# Fitting a minibinder to a tetratricopeptide repeat protein

A surface that mixes oily and charged side chains poses a double problem: a partner must cover the nonpolar patches without stranding nearby polar groups away from water. The target here, a tetratricopeptide repeat-containing protein from Paracoccaceae, offers such a surface, with leucines, a methionine and aromatic rings among many carboxylates. All structures and binding effects described here come from calculation, not experiment.

Target sequence: MELDETVAERIDFLAEEGNALLDGQGDWRGAIEVWKKALGMLPAPDTQWSQAVWLYASIGSAWLEGGDRDNALQAFDNAYRSEDGHLNPFVLLNLGSLLRGRDDEAAVQLLLRAYMLEGGEIFADGNESDLKFLAEHVDLTRPVG

Starting binder, 63 residues: MSEREEYKEELKSGEVKLHGAIVKIENGRLVITPIPDSSEPIPKEEADKILDAVVELYEESKK

Here is the predicted structure of the unmutated complex.
Amino acid sequence: MELDETVAERIDFLAEEGNALLDGQGDWRGAIEVWKKALGMLPAPDTQWSQAVWLYASIGSAWLEGGDRDNALQAFDNAYRSEDGHLNPFVLLNLGSLLRGRDDEAAVQLLLRAYMLEGGEIFADGNESDLKFLAEHVDLTRPVG
Amino acid sequence: MSEREEYKEELKSGEVKLHGAIVKIENGRLVITPIPDSSEPIPKEEADKILDAVVELYEESKK
């Protein structure tokens, strides 16, 4: 079933408004409010829609900006459970990172999946410790070629 | 563009890109060796199977 075009356009507008709030102004609370409003426009259950993966991942990122790892974890878990979220490298990386110290086996599996999708590059610029953690469990050798 | 936006389009084609790799068990550990410039989009169902298989190998390598 496809989403109504007017609803999809409104969600896109709210998505960009949230981007401006978080990335442009550092207003993570405002971004969460806007992205939750967009989620509320999805017919239930929201996790069946491709928009839910990105919206929940964005909310998770905003919670991280706000320093609330418990709410970030919940948001990224919702993204993971949403349509094709389990194949989204950004979701896998952040959920895996947040599970370190809580469920290290799940963390390894999620980070391993992210690595298989994007290689080491997704771990650059802020997730270097996650790659080191993964390397403690899996031998990550140099490329052959 | 934000990292969130970079991954928005994943579902559009029903395909994903995997980083090519040689995957094996050595001395009881999973070993991954990336293959540069080798990946091409594959159906997401095939990607699921590959990712599940790699995780299963990791789990098997532990015991």
């Amino acid at each position: 079933m496809e989403l109504d075009e007017t609803v999809a356009e409104r969600i896109d507008f709210l998505a960009e408004e949230g981007n401006a709030l978080l990335d442009g102004q550092g207003d993570w609370r405002g971004a969460i409010e806007v992205w939750k409003k967009a989620l509320g426009m999805l017919p239930a259950p929201d996790t069946q829609w491709s928009q839910a993966v990105w919206l929940y991942a964005s909310i998770g990122s905003a919670w991280l900006e706000g320093g609330d790892r418990d709410n970030a974890l919940q948001a990224f878990d919702n993204a993971y459970r949403s349509e094709d979220g389990h194949l989204n490298p950004f979701v896998l990386l952040n959920l895996g990172s947040l599970l370190r110290g809580r469920d290290d086996e799940a963390a390894v599996q999620l980070l391993l999946r992210a690595y298989m999708l994007e290689g080491g590059e997704i771990f650059a610029d802020g997730n270097e410790s996650d790659l080191k953690f993964l390397a403690e469990h899996v031998d990550l050798t140099r490329p052959v070629g | 563009m934000s990292e969130r936006e970079e991954y928005k389009e994943e579902l559009k084609s029903g395909e994903v890109k995997l980083h090519g790799a040689i995957v094996k068990i050595e001395n009881g550990r999973l070993v991954i060796t990336p293959i540069p410039d080798s990946s091409e989009p594959i159906p997401k169902e095939e990607a699921d199977k590959i990712l599940d298989a790699v995780v299963e190998l990791y789990e098997e390598s532990k015991k």

The binder meets the target mainly through its N-terminal loop and first helix, its third strand and its second helix. Each candidate is made from the current lead, initially the starting design, and compared with it.

## 1. R4Q

With R4Q, predicted affinity is far lower. Arg4, in the binder's N-terminal loop, forms a salt bridge with target Asp23, hydrogen-bonds to Asn19 and Ser58, and lies against Trp35 and Phe90. Glutamine is shorter and neutral, so it probably cannot serve all these partners. The model finds no reliable binding arrangement.

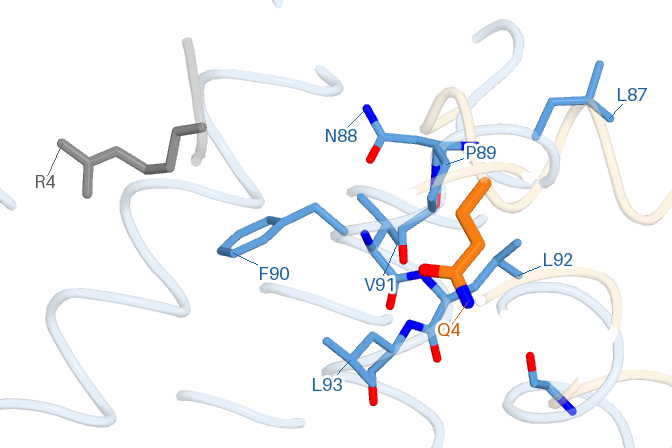
R4Q overlaid on the lead's pose near target Asn88, Pro89 and Phe90, with the old side chain gray, the new one orange and target residues blue. These views use one predicted model apiece and draw its polar contacts as dashes; the discussion ignores those that don't recur across predictions.

## 2. R29P

R29P comes out far behind in the prediction. Binder Arg29, on the third strand, pairs with target Asp139. Proline removes the charge and may distort the strand just before its backbone bonds to the target. The candidate's placement is too uncertain to separate these effects.

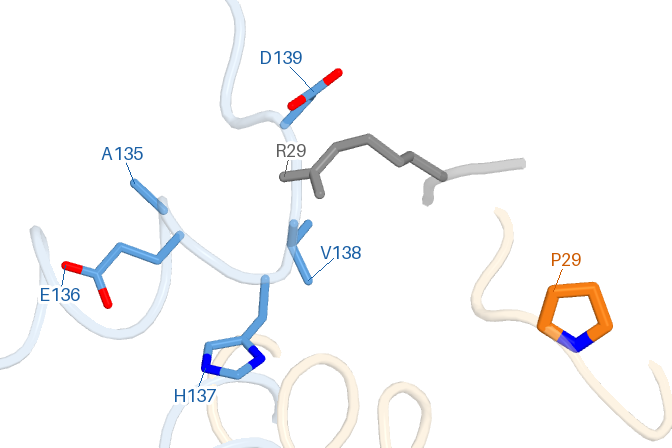
R29P superimposed on the lead's pose, beside target Ala135 through Asp139.

## 3. H19Q and L30K

Together, H19Q and L30K are predicted to be strongly deleterious, leaving no convincing complex. Binder His19, in a loop, rests on target Glu118, while Leu30, on the third strand, covers target Leu112 and Val138. A charge on that nonpolar patch is a plausible cost, but either replacement could contribute.

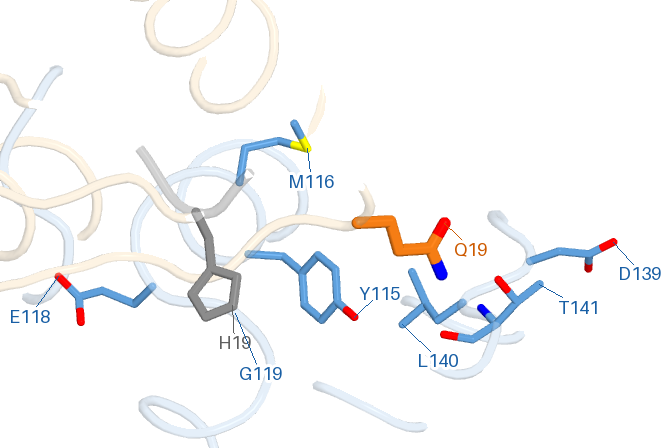
H19Q overlaid on the lead's pose, near target Met116, Glu118 and Gly119.

## 4. K17Q and L30F

Predicted affinity is much lower with K17Q and L30F. Binder Lys17, on the first strand, only grazes target Leu117. Phenylalanine keeps position 30 nonpolar but may be too bulky for the site Leu30 occupies. With paired replacements and no dependable docking, the cause remains open.

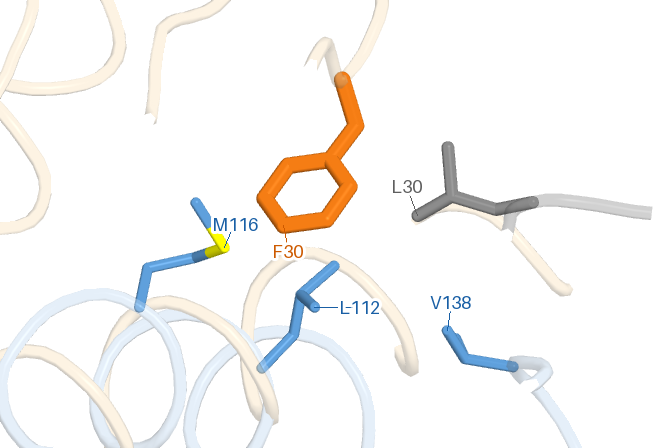
L30F superimposed on the lead's pose, with target Leu112, Met116 and Val138.

## 5. R4S

R4S falls far behind in the prediction and has no well-defined bound position. Serine can hydrogen-bond, but it lacks the reach and charge with which binder Arg4 engages target Asp23. As with glutamine, polarity alone appears insufficient.

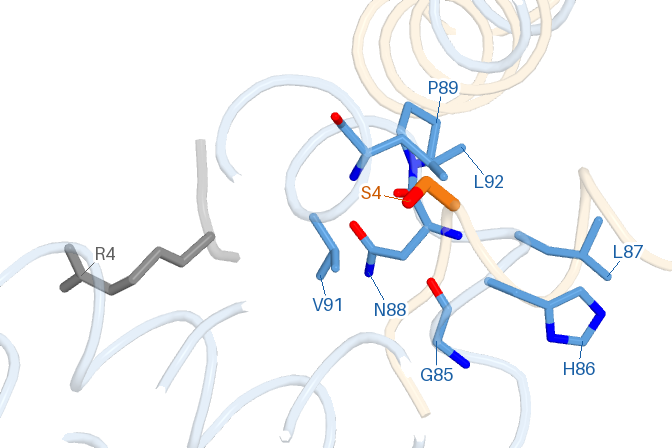
R4S overlaid on the lead's pose, near target His86, Leu87, Asn88 and Pro89.

## 6. K17Y and R29A

The combination of K17Y and R29A gives far lower predicted affinity, and the model cannot place it with confidence. Alanine gives up the binder's salt bridge to target Asp139, while tyrosine adds a ring at the interface edge near target Leu117. Both remove positive charge facing an acidic target, but their shares are unknown.

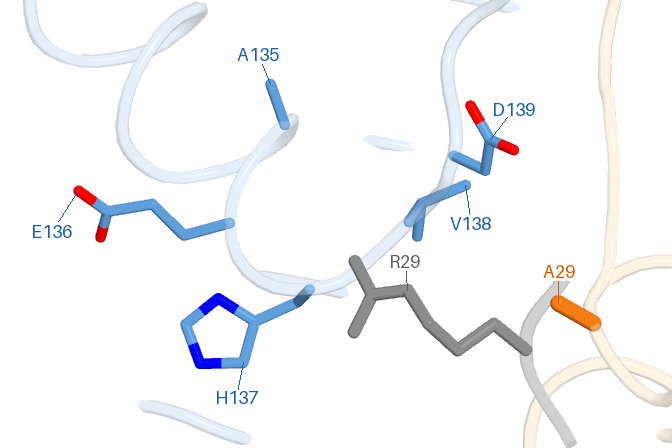
R29A beside target Ala135 through Asp139.

## 7. K44R

K44R is predicted to be severely deleterious. Lys44, on the binder's second helix, forms a salt bridge with target Asp84 and leans on Leu87. Arginine preserves the charge, yet no credible complex emerges. Its broader tip may fit poorly, though the contacts do not explain so large an effect.

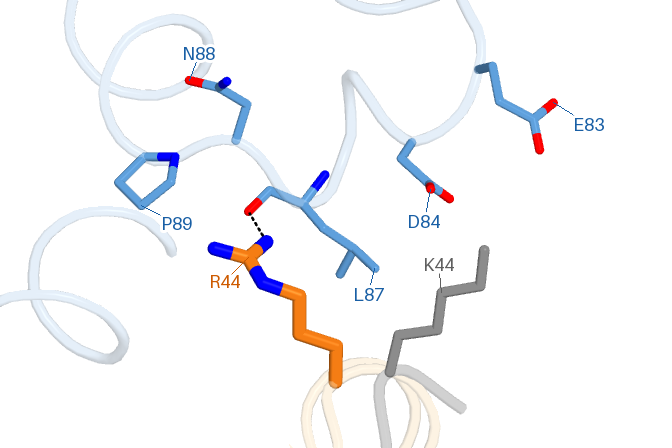
K44R with target Glu83, Asp84 and Leu87.

## 8. E3D and L51K

E3D with L51K comes out well behind, with much lower predicted affinity and no trustworthy orientation. Binder Glu3 touches target Phe90, and aspartate shortens its reach. Leu51, on the binder's second helix, nestles against target Arg113, Met116 and Leu117, where lysine would bring a charge close to both nonpolar groups and a like charge. That mismatch is a likely contributor, although it is not isolated.

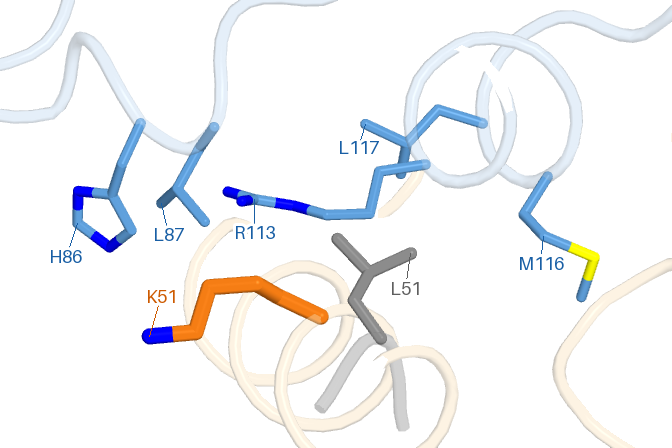
L51K among target Arg113, Met116 and Leu117.

## 9. H19Y and G20K

With H19Y and G20K, predicted affinity is higher. Where binder His19 touched only target Glu118, Tyr19 spreads over Leu117, Glu118 and Gly119, and its backbone hydrogen-bonds to that of Met116. Binder position 20 makes no lasting contact before or after, but losing a flexible glycine could help set the loop's shape.

Elsewhere, binder Tyr7 gains a hydrogen bond to target Glu118, Arg29 bonds to the backbone of target Ala135, and Lys44 pairs with target Glu83. Neither replacement can claim sole credit, and both pass into the current lead.

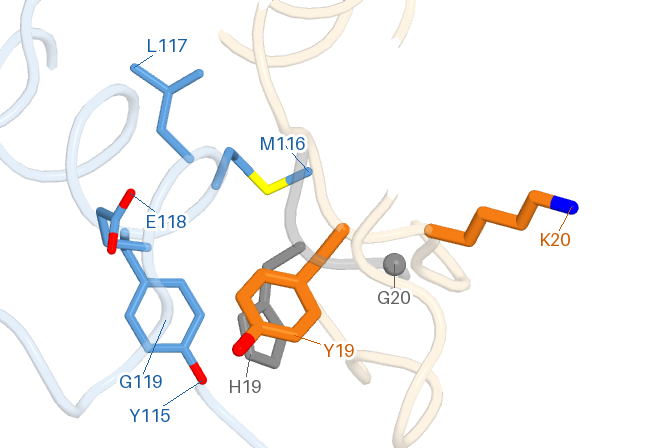
H19Y and G20K beside target Met116 through Gly119.

## 10. L51Y

L51Y comes out behind in the prediction. Binder Tyr51 keeps leucine's contacts with target Arg113 and Met116 and hydrogen-bonds to the backbone of Gln109, but no longer touches Leu117. The salt bridge from binder Asp52 to target Arg113 also disappears, as does packing of binder Ile32 on target Met116. The ring seems to unsettle more than its hydroxyl repays.

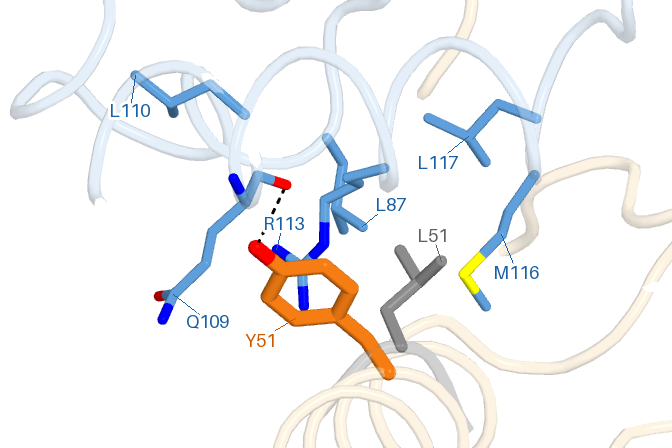
L51Y with target Gln109, Arg113, Met116 and Leu117.

## 11. L30F

On its own, L30F makes predicted affinity far lower. Binder Phe30 keeps leucine's contact with target Val138 and its backbone bond to Asp139, and also reaches Leu112. Binder Arg29 regains its salt bridge, but the links from binder Tyr7, Lys44 and Tyr58 to target Glu118, Glu83 and Glu105, respectively, are lost. Extra local packing may come at the price of shifting the whole binder.

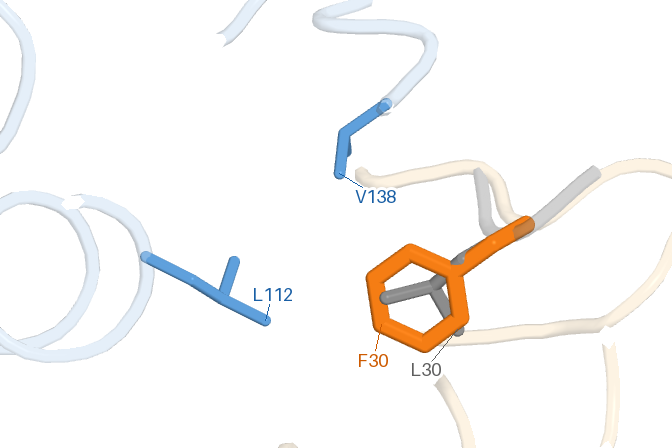
L30F against target Leu112 and Val138.

## 12. P34L and L51R

The pair P34L and L51R is predicted to be highly deleterious, and no binding geometry is well supported. Binder Pro34, on the third strand, rests on target Tyr115, and leucine keeps that position nonpolar. Arginine at 51, like lysine earlier, brings positive charge toward target Arg113 and Met116, making it the likelier cause.

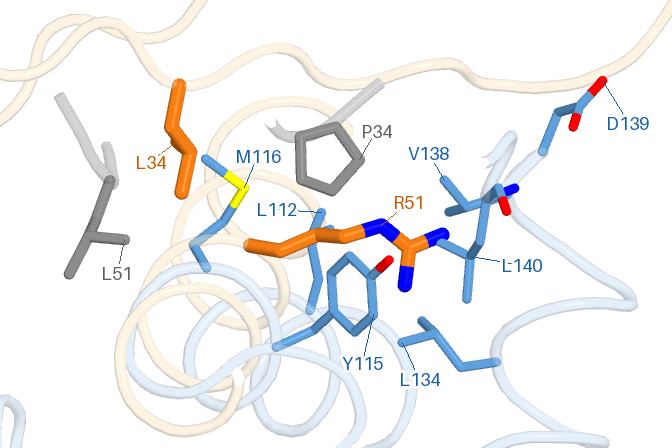
L51R and P34L overlaid on the lead's pose, near target Leu112, Tyr115 and Met116.

## 13. R4I

Predicted affinity is lower for R4I. Binder Ile4 packs against target Trp54, Ala57 and Phe90, but cannot reproduce arginine's bonds to Asn19, Asp23 and Ser58. The neighboring binder residues Glu3 and Glu5 also release target Phe90 and Asn19. Nonpolar contact apparently substitutes only partly for the polar network.

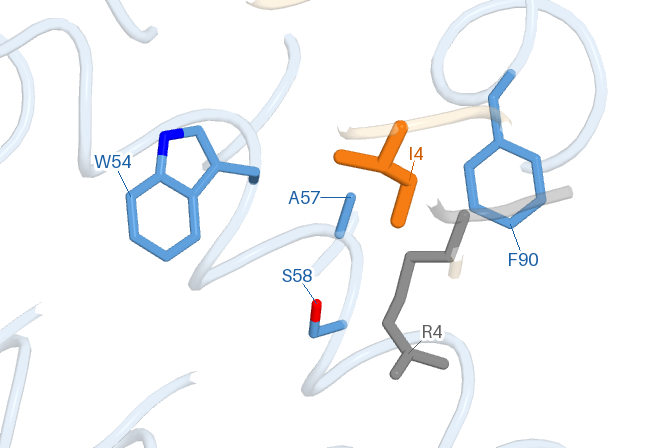
R4I with target Trp54, Ala57, Ser58 and Phe90, the old binder overlaid on the new pose.

## 14. L30M

L30M is predicted to be deleterious. Like leucine, binder Met30 touches target Val138 and bonds through its backbone to Asp139. Farther away, binder Tyr58 trades its hydrogen bond to target Glu105 for one to His137, and Lys44 loses target Glu83. Leucine's branched shape may seat the strand better, though the local contacts show no difference.

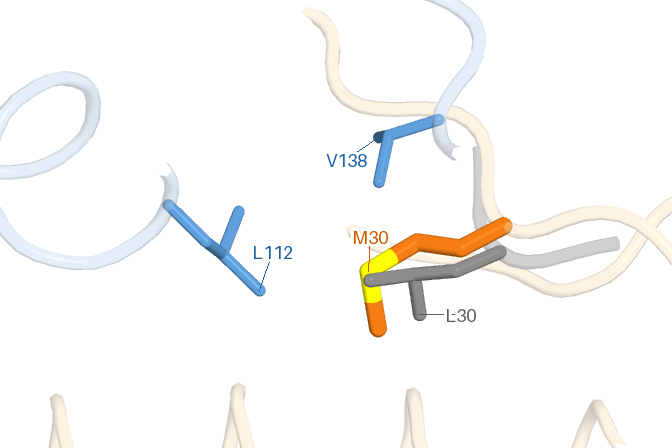
L30M beside target Leu112 and Val138.

## 15. L18I

L18I comes out ahead in the prediction and joins the current lead. On the binder's first strand, Leu18 touches target Met116 and Leu117, whereas Ile18 touches only Leu117, which binder Tyr19 now releases. The contacts therefore do not explain the gain. Isoleucine's preference for strand conformations is one possible reason.

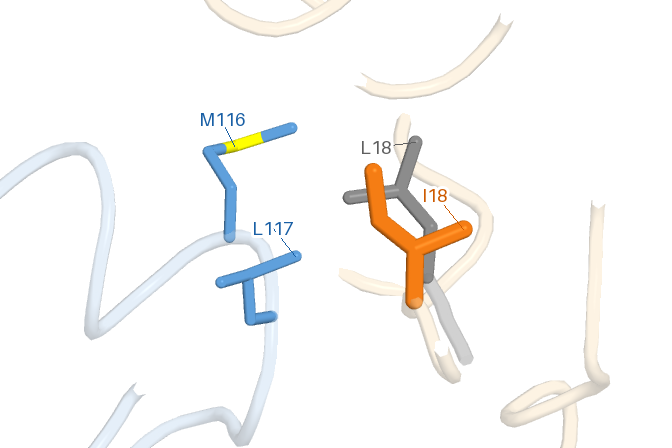
L18I with target Met116 and Leu117.

## 16. E3T and Y19K

E3T with Y19K is predicted to be about neutral, so the current lead stands. Binder Thr3 still touches target Phe90. Lys19 keeps tyrosine's contacts with target Glu118 and Gly119 and its backbone bond to Met116, adding another to Leu117, while binder Ile32 loses its backbone bond to target Thr141. A ring at position 19 seems dispensable, although opposing effects could be cancelling.

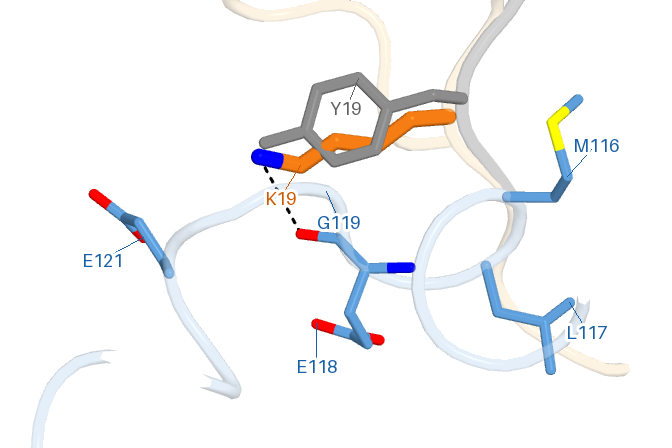
Y19K alongside target Met116, Leu117, Glu118 and Gly119.

## 17. Y7K and R29S

Y7K and R29S together give lower predicted affinity. Tyr7, on the binder's first helix, lies across target Pro89, Phe90, Glu118 and Ile122. Lysine forms a salt bridge with Glu118 but gives up Phe90 and Ile122. Binder Ser29 makes no persistent contact, forfeiting arginine's bond to the backbone of target Ala135. Either loss could outweigh the new ion pair.

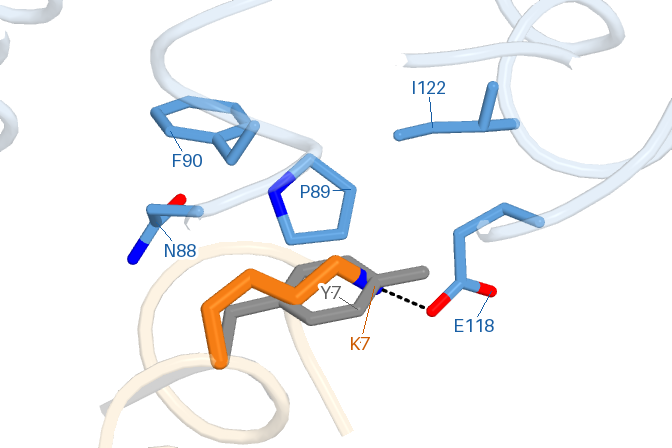
Y7K among target Pro89, Phe90, Glu118 and Ile122.

## 18. E15F and P34L

The candidate carrying E15F and P34L comes out ahead in the prediction, and both are kept. Binder Leu34 rests on target Tyr115 as proline did, and position 15, on the binder's first strand, has no sustained target contact either way.

The differences appear elsewhere. Binder Tyr7 and Leu11 now pack on target Asn88, and Ala21 on target Met116, while Tyr7 loses its backbone bond to Asn88 and its contact with Ile122. Binder Glu10 no longer sits close to the like charge of target Glu118. A subtle repositioning may be responsible, but it cannot be assigned to either replacement.

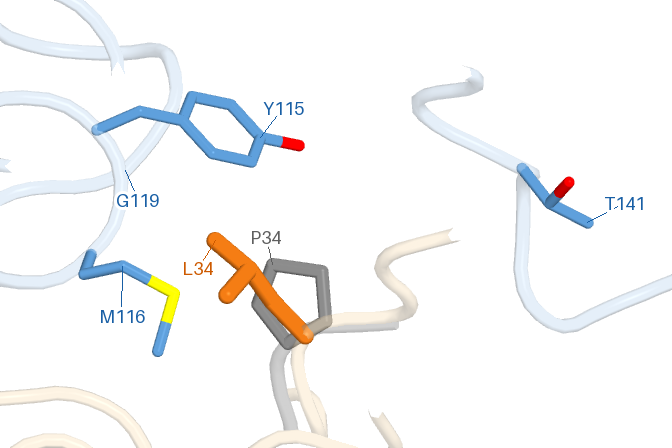
P34L near target Tyr115, Met116 and Thr141.

## What this target wants from a binder

The best design carries E15F, L18I, H19Y, G20K and P34L. Its predicted affinity is far higher than that of the starting design, and its interface is modelled with confidence.

Final sequence: MSEREEYKEELKSGFVKIYKAIVKIENGRLVITLIPDSSEPIPKEEADKILDAVVELYEESKK

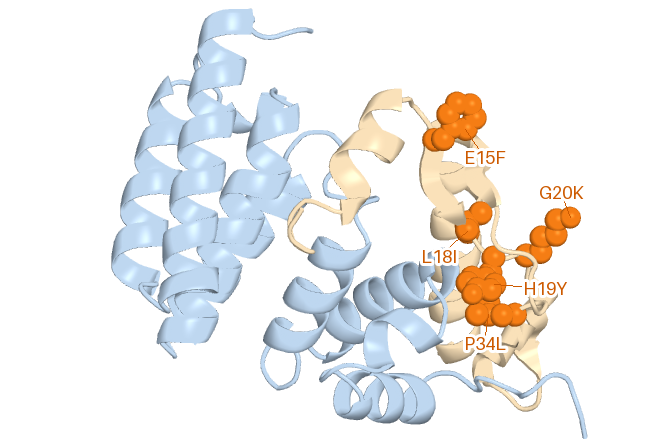
The final complex, with the target pale blue, the binder pale orange and side chains that differ from the start as orange spheres.

The predictions favor a nonpolar center bordered by precisely placed polar groups. Binder Leu30, Ile32, Leu51 and Val54 cover the patch formed by target Leu112, Met116, Leu117 and Val138, while the binder's third strand bonds to the backbone of target Asp139 and Thr141. Leucine is preferred at positions 30 and 51, where every candidate with a ring, a positive charge or, at 30, methionine falls behind.

At the edges, they favor arginine at binder position 4 for target Asn19, Asp23 and Ser58, and lysine at 44 for target Asp84. Tyr7 over target Pro89 and Phe90, and Arg29 beside the target's Ala135 to Asp139 stretch, also appear worth keeping, though the evidence comes mostly from paired replacements. Binder Asp52 and Tyr58 meet target Arg113 and Glu105, but are never varied.

The room for predicted gains lies around the binder's first strand and the following loop, and possibly at position 34. Position 19 accepts tyrosine or lysine with its backbone bonded to target Met116. The predictions argue against proline at 29, shortening Arg4, and accepting a new contact that costs established ones elsewhere.